The target was a PAAR domain-containing protein from Burkholderiales.

Target sequence: MSDNYTAPIAVLGNRTTHGGKIITATAGLTIDGRNVARVGDKVMCPEHGEVFITDGGAATIEGRRLARHGSTTSCGATIIVDGGGPSL

Starting nanobody (VHH), numbered sequentially along the chain: QVQLVESGGGLVQPGGSLRLSCAASGFTFSDYEMTWVRQAPGKGPEWIADIEGDNPRYRDDSTKGRFTISRDNAKNTLYLQMTSLKPEDTALYYCTAFLFILDEDLRPSFYRGPGTQVTVSS

Predicted starting complex, target first:
């Protein structure tokens, strides 16, 4: 018996645990019409201002890992992805 | 010009209830997602809930089931109903909005209010 849960891919507008949101998403692909974010993409944080995504999953586009649920930001927040979006 | 102003905070005993309000002006309130954030002294900010249209979403932790976000678009007001309050809920509570999308890219402008203090203490 296995549980194949995987972290959903993060996209433009996904929120963080600090109450911020992803404001750039440069991976060059979309999921359900929303652009996919990757490491280095920008996040606007209510306290910390403009910060960036610092880690991602295993998949990369042009050498930068795709962001996912649980990815961190440079201000210490964690990205939250609504529901069960696709994982890579 | 955009303005967000919170109210309804105060001192309350453990187990008590408070309703916070966030009065909004300077934008079409009903078009935008609204968010509640809190920050306790010496800690980072903490997302509590947001609401887009009539669709609330909550953090999945100790506030689950105790806090309810709602909005009244006719009054341009966002609410946070808090029940079963605990000392660890003591914080400055403020609302935020990501507004404004520039024509070429979807680049929101960020706004936050000054906050309202909630203190839960015996």
């Amino acid at each position: 018996m296995s549980d194949n849960y995987t972290a959903p891919i993060a996209v433009l507008g996904n929120r963080t645990t600090h109450g911020g949101k992803i404001i750039t998403a440069t991976a060059g692909l979309t999921i359900d019409g929303r652009n996919v974010a990757r490491v280095g993409d920008k996040v606007m944080c209510p306290e910390h201002g403009e910060v960036f995504i610092t880690d991602g999953g295993a998949a990369t586009i042009e050498g930068r890992r795709l962001a996912r649920h649980g990815s961190t930001t440079s201000c210490g927040a964690t990205i939250i992805v609504d529901g069960g979006g696709p994982s890579l | 010009q955009v303005q967000l102003v919170e109210s309804g905070g105060g001192l309350v005993q453990p187990g008590g209830s408070l309703r916070l309000s966030c009065a909004a002006s300077g934008f079409t309130f009903s078009d935008y997602e609204m968010t509640w954030v809190r920050q306790a002294p010496g800690k980072g900010p903490e997302w509590i809930a947001d609401i887009e249209g009539d669709n609330p979403r909550y953090r999945d932790d100790s506030t689950k089931g105790r806090f309810t976000i709602s909005r009244d678009n006719a009054k341009n007001t966002l609410y946070l109903q808090m029940t079963s309050l605990k000392p660890e809920d003591t914080a400055l509570y403020y609302c935020t909005a990501f507004l404004f999308i520039l024509d070429e890219d979807l680049r929101p402008s960020f706004y936050r209010g000054p906050g309202t203090q909630v203190t839960v203490s015996s």

All structures and binding changes described here were computed, not measured.

The first design combined R57T in CDR2 with F98Q in CDR3 and was expected to bind more weakly than its parent, the starting nanobody. In the parent, Arg57 formed a salt bridge with target Asp82 but lay against the like-charged Arg15, while Phe98 rested on target Gly20, Lys21 and Met44. The variant could not be placed reliably on the target, and either mutation could have been responsible. Neither was kept.

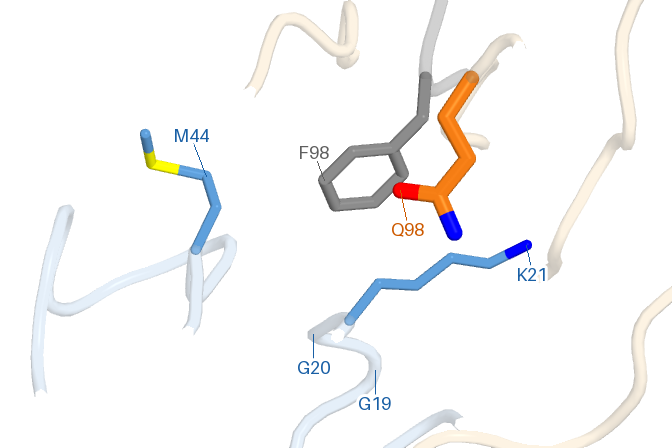
F98Q overlaid on the parent's pose near target Gly19, Gly20, Lys21 and Met44, with the old side chain gray, the new one orange and target residues blue. Each close-up shows one of several predicted models, with close polar atoms joined by dashes; only those that persist from model to model count as bonds in the text.

Predicted binding fell after the CDR3 mutations F98R and F110L. The parent's two phenylalanines shared target Met44, with Phe110 also reaching Pro46. No dependable binding mode emerged, although a positive charge beside target Lys21 and a smaller side chain over Pro46 were both plausible liabilities. The parent was retained.

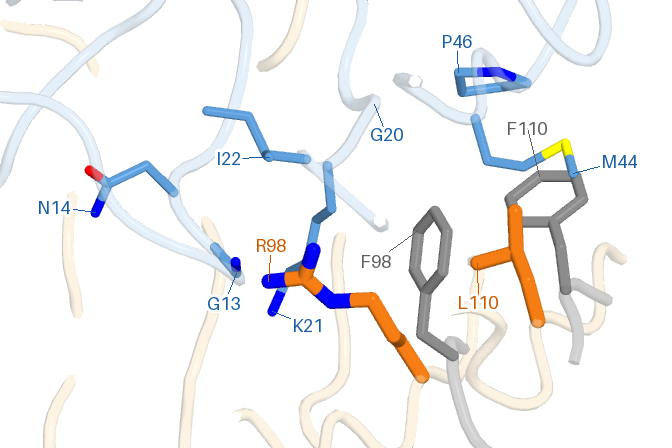
F98R and F110L overlaid on the parent's pose, with target residues including Lys21, Met44 and Pro46.

With F98L and L102E, both in CDR3, modelled affinity was lowered. Binder Leu102 had no persistent target contact, so suspicion fell on the loss of the Phe98 ring from target Gly20, Lys21 and Met44. However, the variant's placement was uncertain and a cost from the new glutamate could not be excluded. Both mutations were dropped.

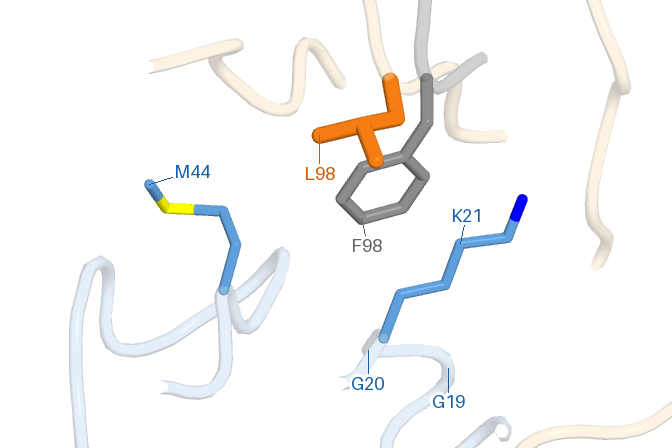
F98L beside target Gly19, Gly20, Lys21 and Met44.

For the single CDR3 mutation P108M, the prediction was weaker binding. Pro108 had lain against target Ile23, and the methionine variant gave no reliable complex to show what replaced that contact. Hydrophobic character alone appeared insufficient here, and proline was kept.

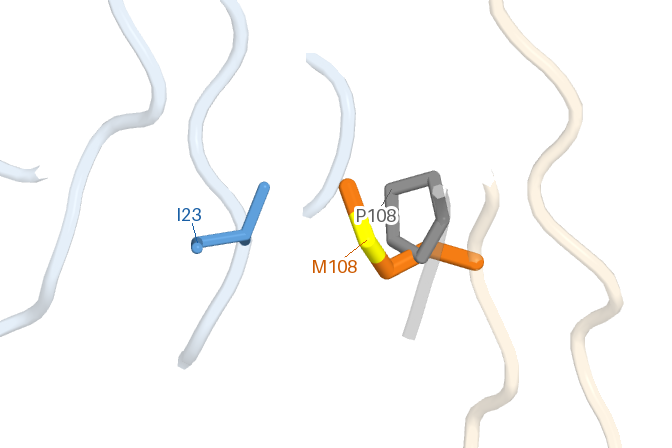
P108M beside target Ile23.

Introducing D50W in CDR2 and F110I in CDR3 made the nanobody a far looser predicted partner. Tryptophan could not reproduce the salt bridge from Asp50 to target Arg15, and isoleucine removed the ring that had covered target Met44 and Pro46. Without a trustworthy pose, these remained possible explanations only. The design was set aside.

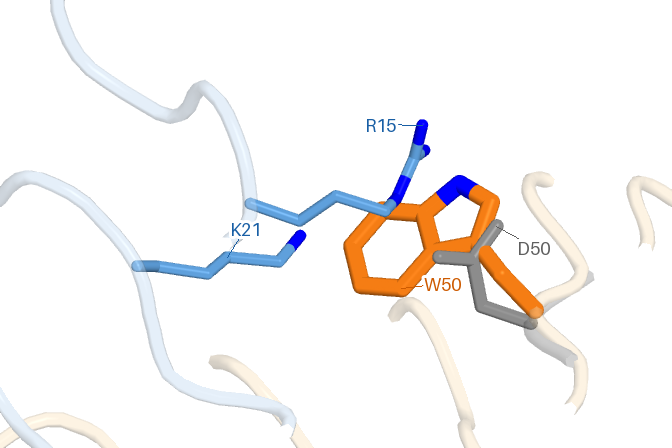
D50W overlaid on the parent's pose near target Arg15 and Lys21.

R57Y in CDR2, together with L106E in CDR3, was expected to improve binding greatly. Tyr57 lay against target Arg15 and Asp82, giving up arginine's salt bridge to Asp82 but probably relieving repulsion from Arg15. Binder position 106 had no stable contact before or after. The nanobody also shifted, so that its Asp50 gained a salt bridge to target Lys21 and its Phe98 left target Gly20. This comparison did not separate the mutations, and both passed into the new parent.

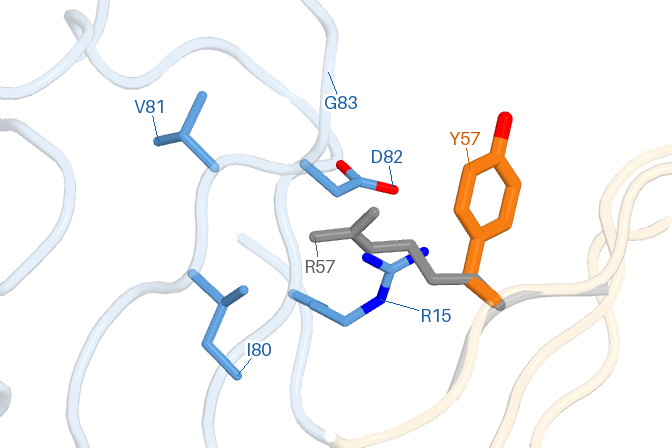
R57Y among target Arg15, Ile80, Val81, Asp82 and Gly83.

Computed binding rose after the CDR2 mutations G53N and Y57F. Neither glycine nor asparagine at position 53 engaged the target consistently. Phe57, lacking the tyrosine hydroxyl, stayed on target Arg15 but no longer touched Asp82. An aromatic face suits the flat, cationic end of arginine, but both rings offered one, so the contacts did not explain the gain. This design became the parent.

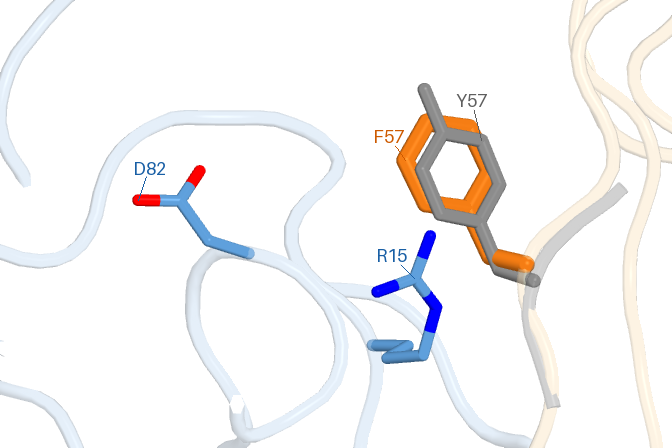
Y57F beside target Arg15 and Asp82.

With P108L in CDR3, predicted affinity was sharply lowered. Leucine preserved the contact with target Ile23, added a backbone hydrogen bond to it and reached target Leu12. Elsewhere in the loop, however, Phe98 lost target Gly13, and Phe100 lost target Gly13 and Arg34. Replacing the conformationally restricted proline may have unsettled CDR3 despite the richer local contacts. The mutation was rejected.

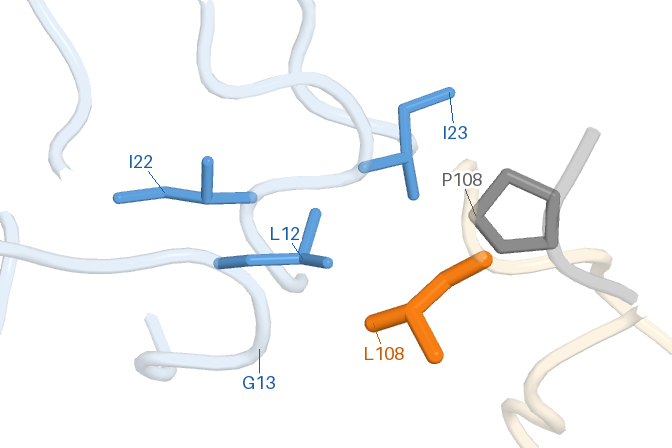
P108L with target Leu12, Gly13, Ile22 and Ile23.

For D50W in CDR2 paired with E104H in CDR3, the prediction was much weaker binding. In the parent, Asp50 formed salt bridges with target Arg15 and Lys21, and Glu104 hydrogen-bonded to target Asn35. The variant had no well-defined pose and was discarded. Both designs containing D50W thus fared very poorly, suggesting that this basic patch preferred a small acid to a bulky ring, although the mutation was never tested alone.

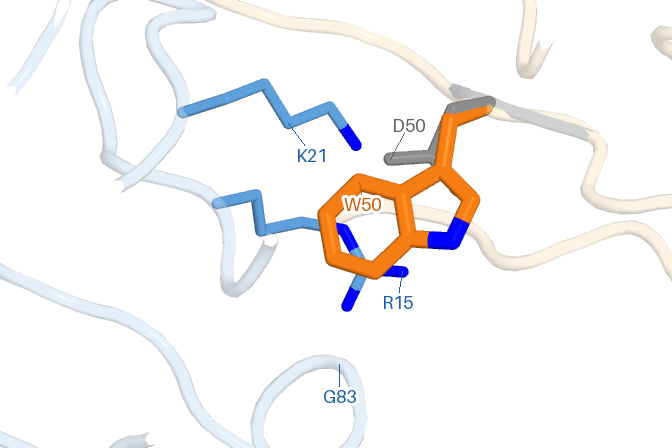
D50W overlaid on the parent's pose near target Arg15, Lys21 and Gly83.

Introducing P108F left the nanobody about as tight a predicted partner as the parent. The pose shifted, and Phe108 touched target Met44 as well as Ile23. Binder Phe98 and Phe100 lost the same contacts as with P108L, so those losses alone could not account for leucine's large penalty. The ring's reach to Met44 may have compensated. The parent kept Pro108.

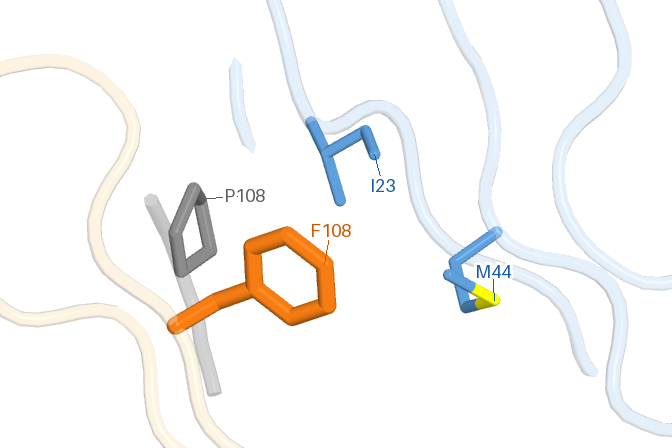
P108F beside target Ile23 and Met44.

F57L in CDR2 and R107E in CDR3 were together expected to weaken binding. Leu57 touched target Arg15 and Asp82 but offered no aromatic face. The charge reversal at position 107 removed a salt bridge to target Glu50, and the new glutamate found no lasting partner. Either change could have been costly, and neither was carried forward.

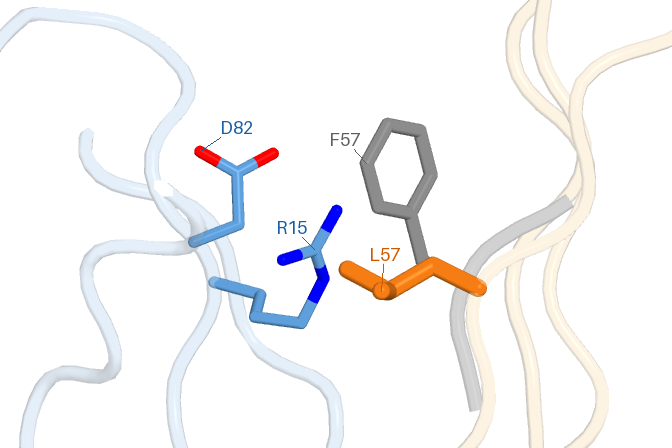
F57L beside target Arg15 and Asp82.

Modelled binding declined after F57Y in CDR2 and F110Y in CDR3, each of which added a hydroxyl. Tyr57 regained contact with target Asp82. Tyr110 hydrogen-bonded to the backbone of target Gly19 and stayed on Lys21 and Met44, but lost Pro46, while binder Phe100 lost target Gly13. The new hydrogen bond may not have repaid the lost packing or the cost of stripping water from the hydroxyls. Both positions remained phenylalanine.

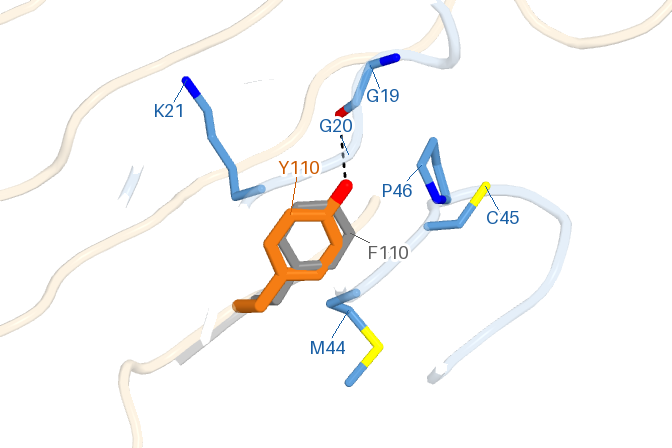
F110Y with target residues including Gly19, Lys21, Met44 and Pro46.

With E33D alone in CDR1, computed affinity was greatly reduced. Aspartate still formed the salt bridge to target Lys21, but other packing disappeared: binder Phe98 from target Gly13, Phe110 from target Lys21, and framework Arg112 from target Pro46. Maintaining the bridge with a side chain shorter by one methylene may have compromised the fit elsewhere. Glu33 was retained.

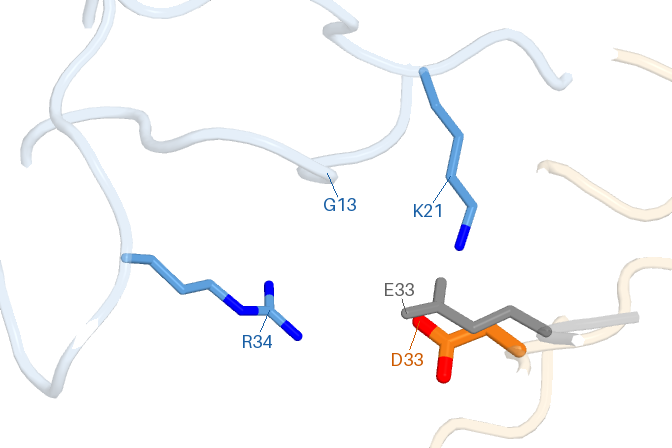
E33D with target Gly13, Lys21 and Arg34.

For the CDR3 pair E104H and P108L, the prediction was a large loss of binding. His104 lacked glutamate's hydrogen bond to target Asn35, while Leu108 still touched target Ile23. Along the loop, Phe100 lost target Arg34, Arg107 lost its salt bridge to target Glu50, and Phe110 lost target Lys21. Because P108L had been very unfavorable alone, the contribution of E104H remained unclear. The parent was unchanged.

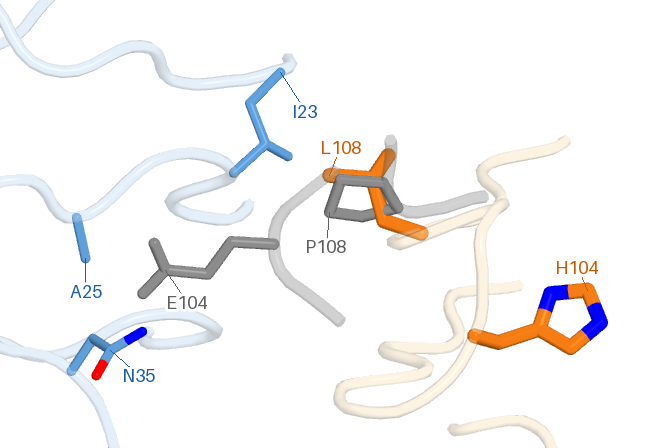
P108L and E104H with target Ile23, Ala25 and Asn35.

Introducing F57V and Y58F into CDR2 produced a far looser predicted partner. Val57 still touched target Arg15, position 58 had no persistent contact in either form, and binder Phe100 lost target Arg34. A small, branched valine probably covered Arg15 less well than a ring, although the Tyr58 hydroxyl might also have mattered within the nanobody. Neither mutation was kept.

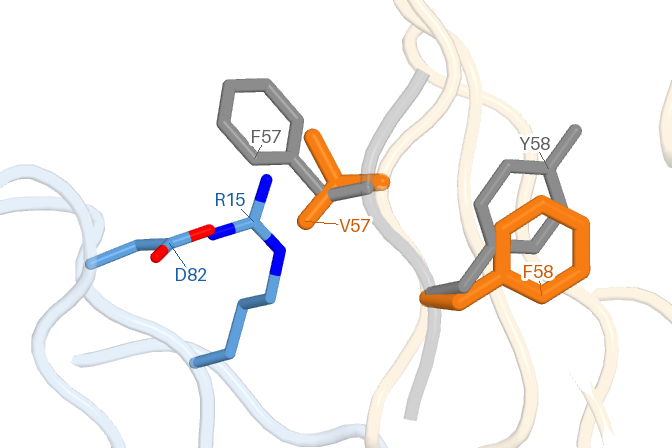
F57V and Y58F near target Arg15 and Asp82.

F100I in CDR3 was expected to improve binding. Isoleucine kept the contacts with target Leu12 and Arg34 and gave up Gly13, while binder Phe57 gained contact with target Asp82. As the sole mutation, it accounted for the improvement, perhaps because a compact aliphatic side chain fitted better against Leu12 and the nonpolar stem of Arg34. This design became the parent.

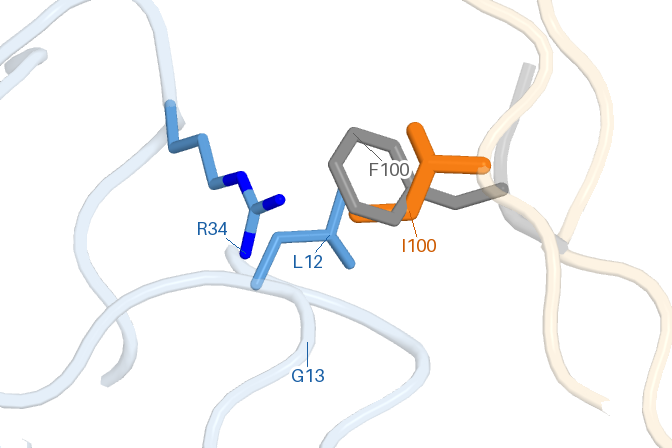
F100I with target Leu12, Gly13 and Arg34.

Predicted binding moved little after L99G and E106L in CDR3. Neither position engaged the target steadily before or after mutation, which probably explained why removing a side chain and a charge was tolerated. The parent was retained.

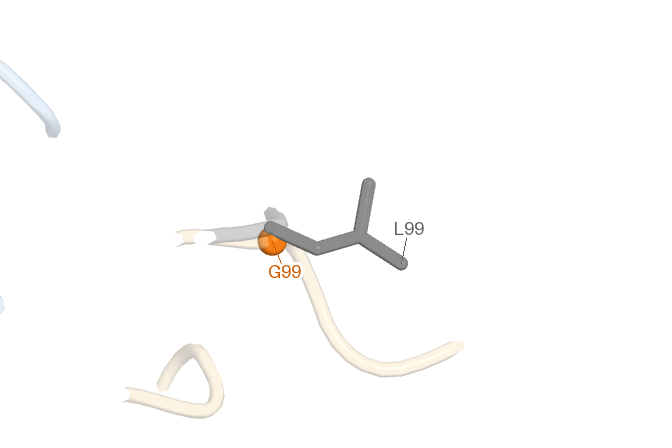
L99G, with no target residue close enough to be drawn.

With E106L alone, modelled affinity was essentially unchanged. Restoring the starting leucine created no stable contact, and Glu106 was kept. This indifference suggested that R57Y had supplied most of the large gain seen when it was paired with L106E.

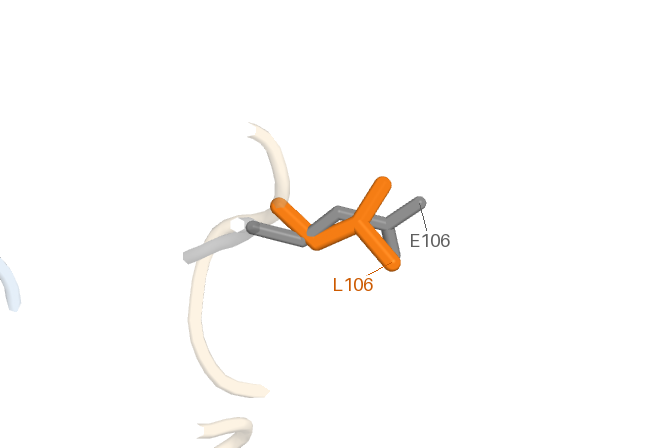
E106L, with no target residue close enough to be drawn.

The best design overall carried G53N, R57F, F100I and L106E. It had a confidently modelled interface and was predicted to bind far better than the starting nanobody.

Final sequence: QVQLVESGGGLVQPGGSLRLSCAASGFTFSDYEMTWVRQAPGKGPEWIADIENDNPFYRDDSTKGRFTISRDNAKNTLYLQMTSLKPEDTALYYCTAFLIILDEDERPSFYRGPGTQVTVSS

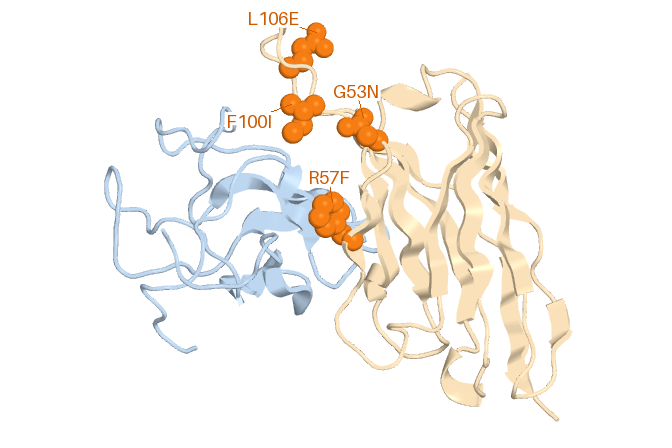
The final complex, with the target pale blue, the binder pale orange and side chains that differ from the start as orange spheres.

Overall, the predictions favored acidic binder residues facing the target's basic side chains: Glu33 at Lys21, Asp50 at Arg15 and Lys21, and Glu52 at Arg34. Binder Arg107 supplied the opposite pairing with target Glu50. For packing, they favored an uncharged aromatic ring at position 57 against target Arg15, phenylalanines at 98 and 110 across target Gly13, Lys21, Met44 and Pro46, and isoleucine at 100 against target Leu12 and Arg34. Proline suited position 108 beside target Ile23, and only phenylalanine matched it among the replacements tried. Framework Pro45, Trp47, Tyr94 and Arg112 completed the interface around target Thr17, His18 and the Pro46 loop, but were never varied.

The predictions argued against shortening Glu33 or placing leucine or methionine at 108. Less directly, because the evidence came from paired mutations, they disfavored tryptophan at 50, arginine or smaller nonaromatic residues at 57, charge reversal at 107, and the tested replacements of Phe98 and Phe110. Positions 99 and 106 tolerated the changes tried, with no predicted benefit.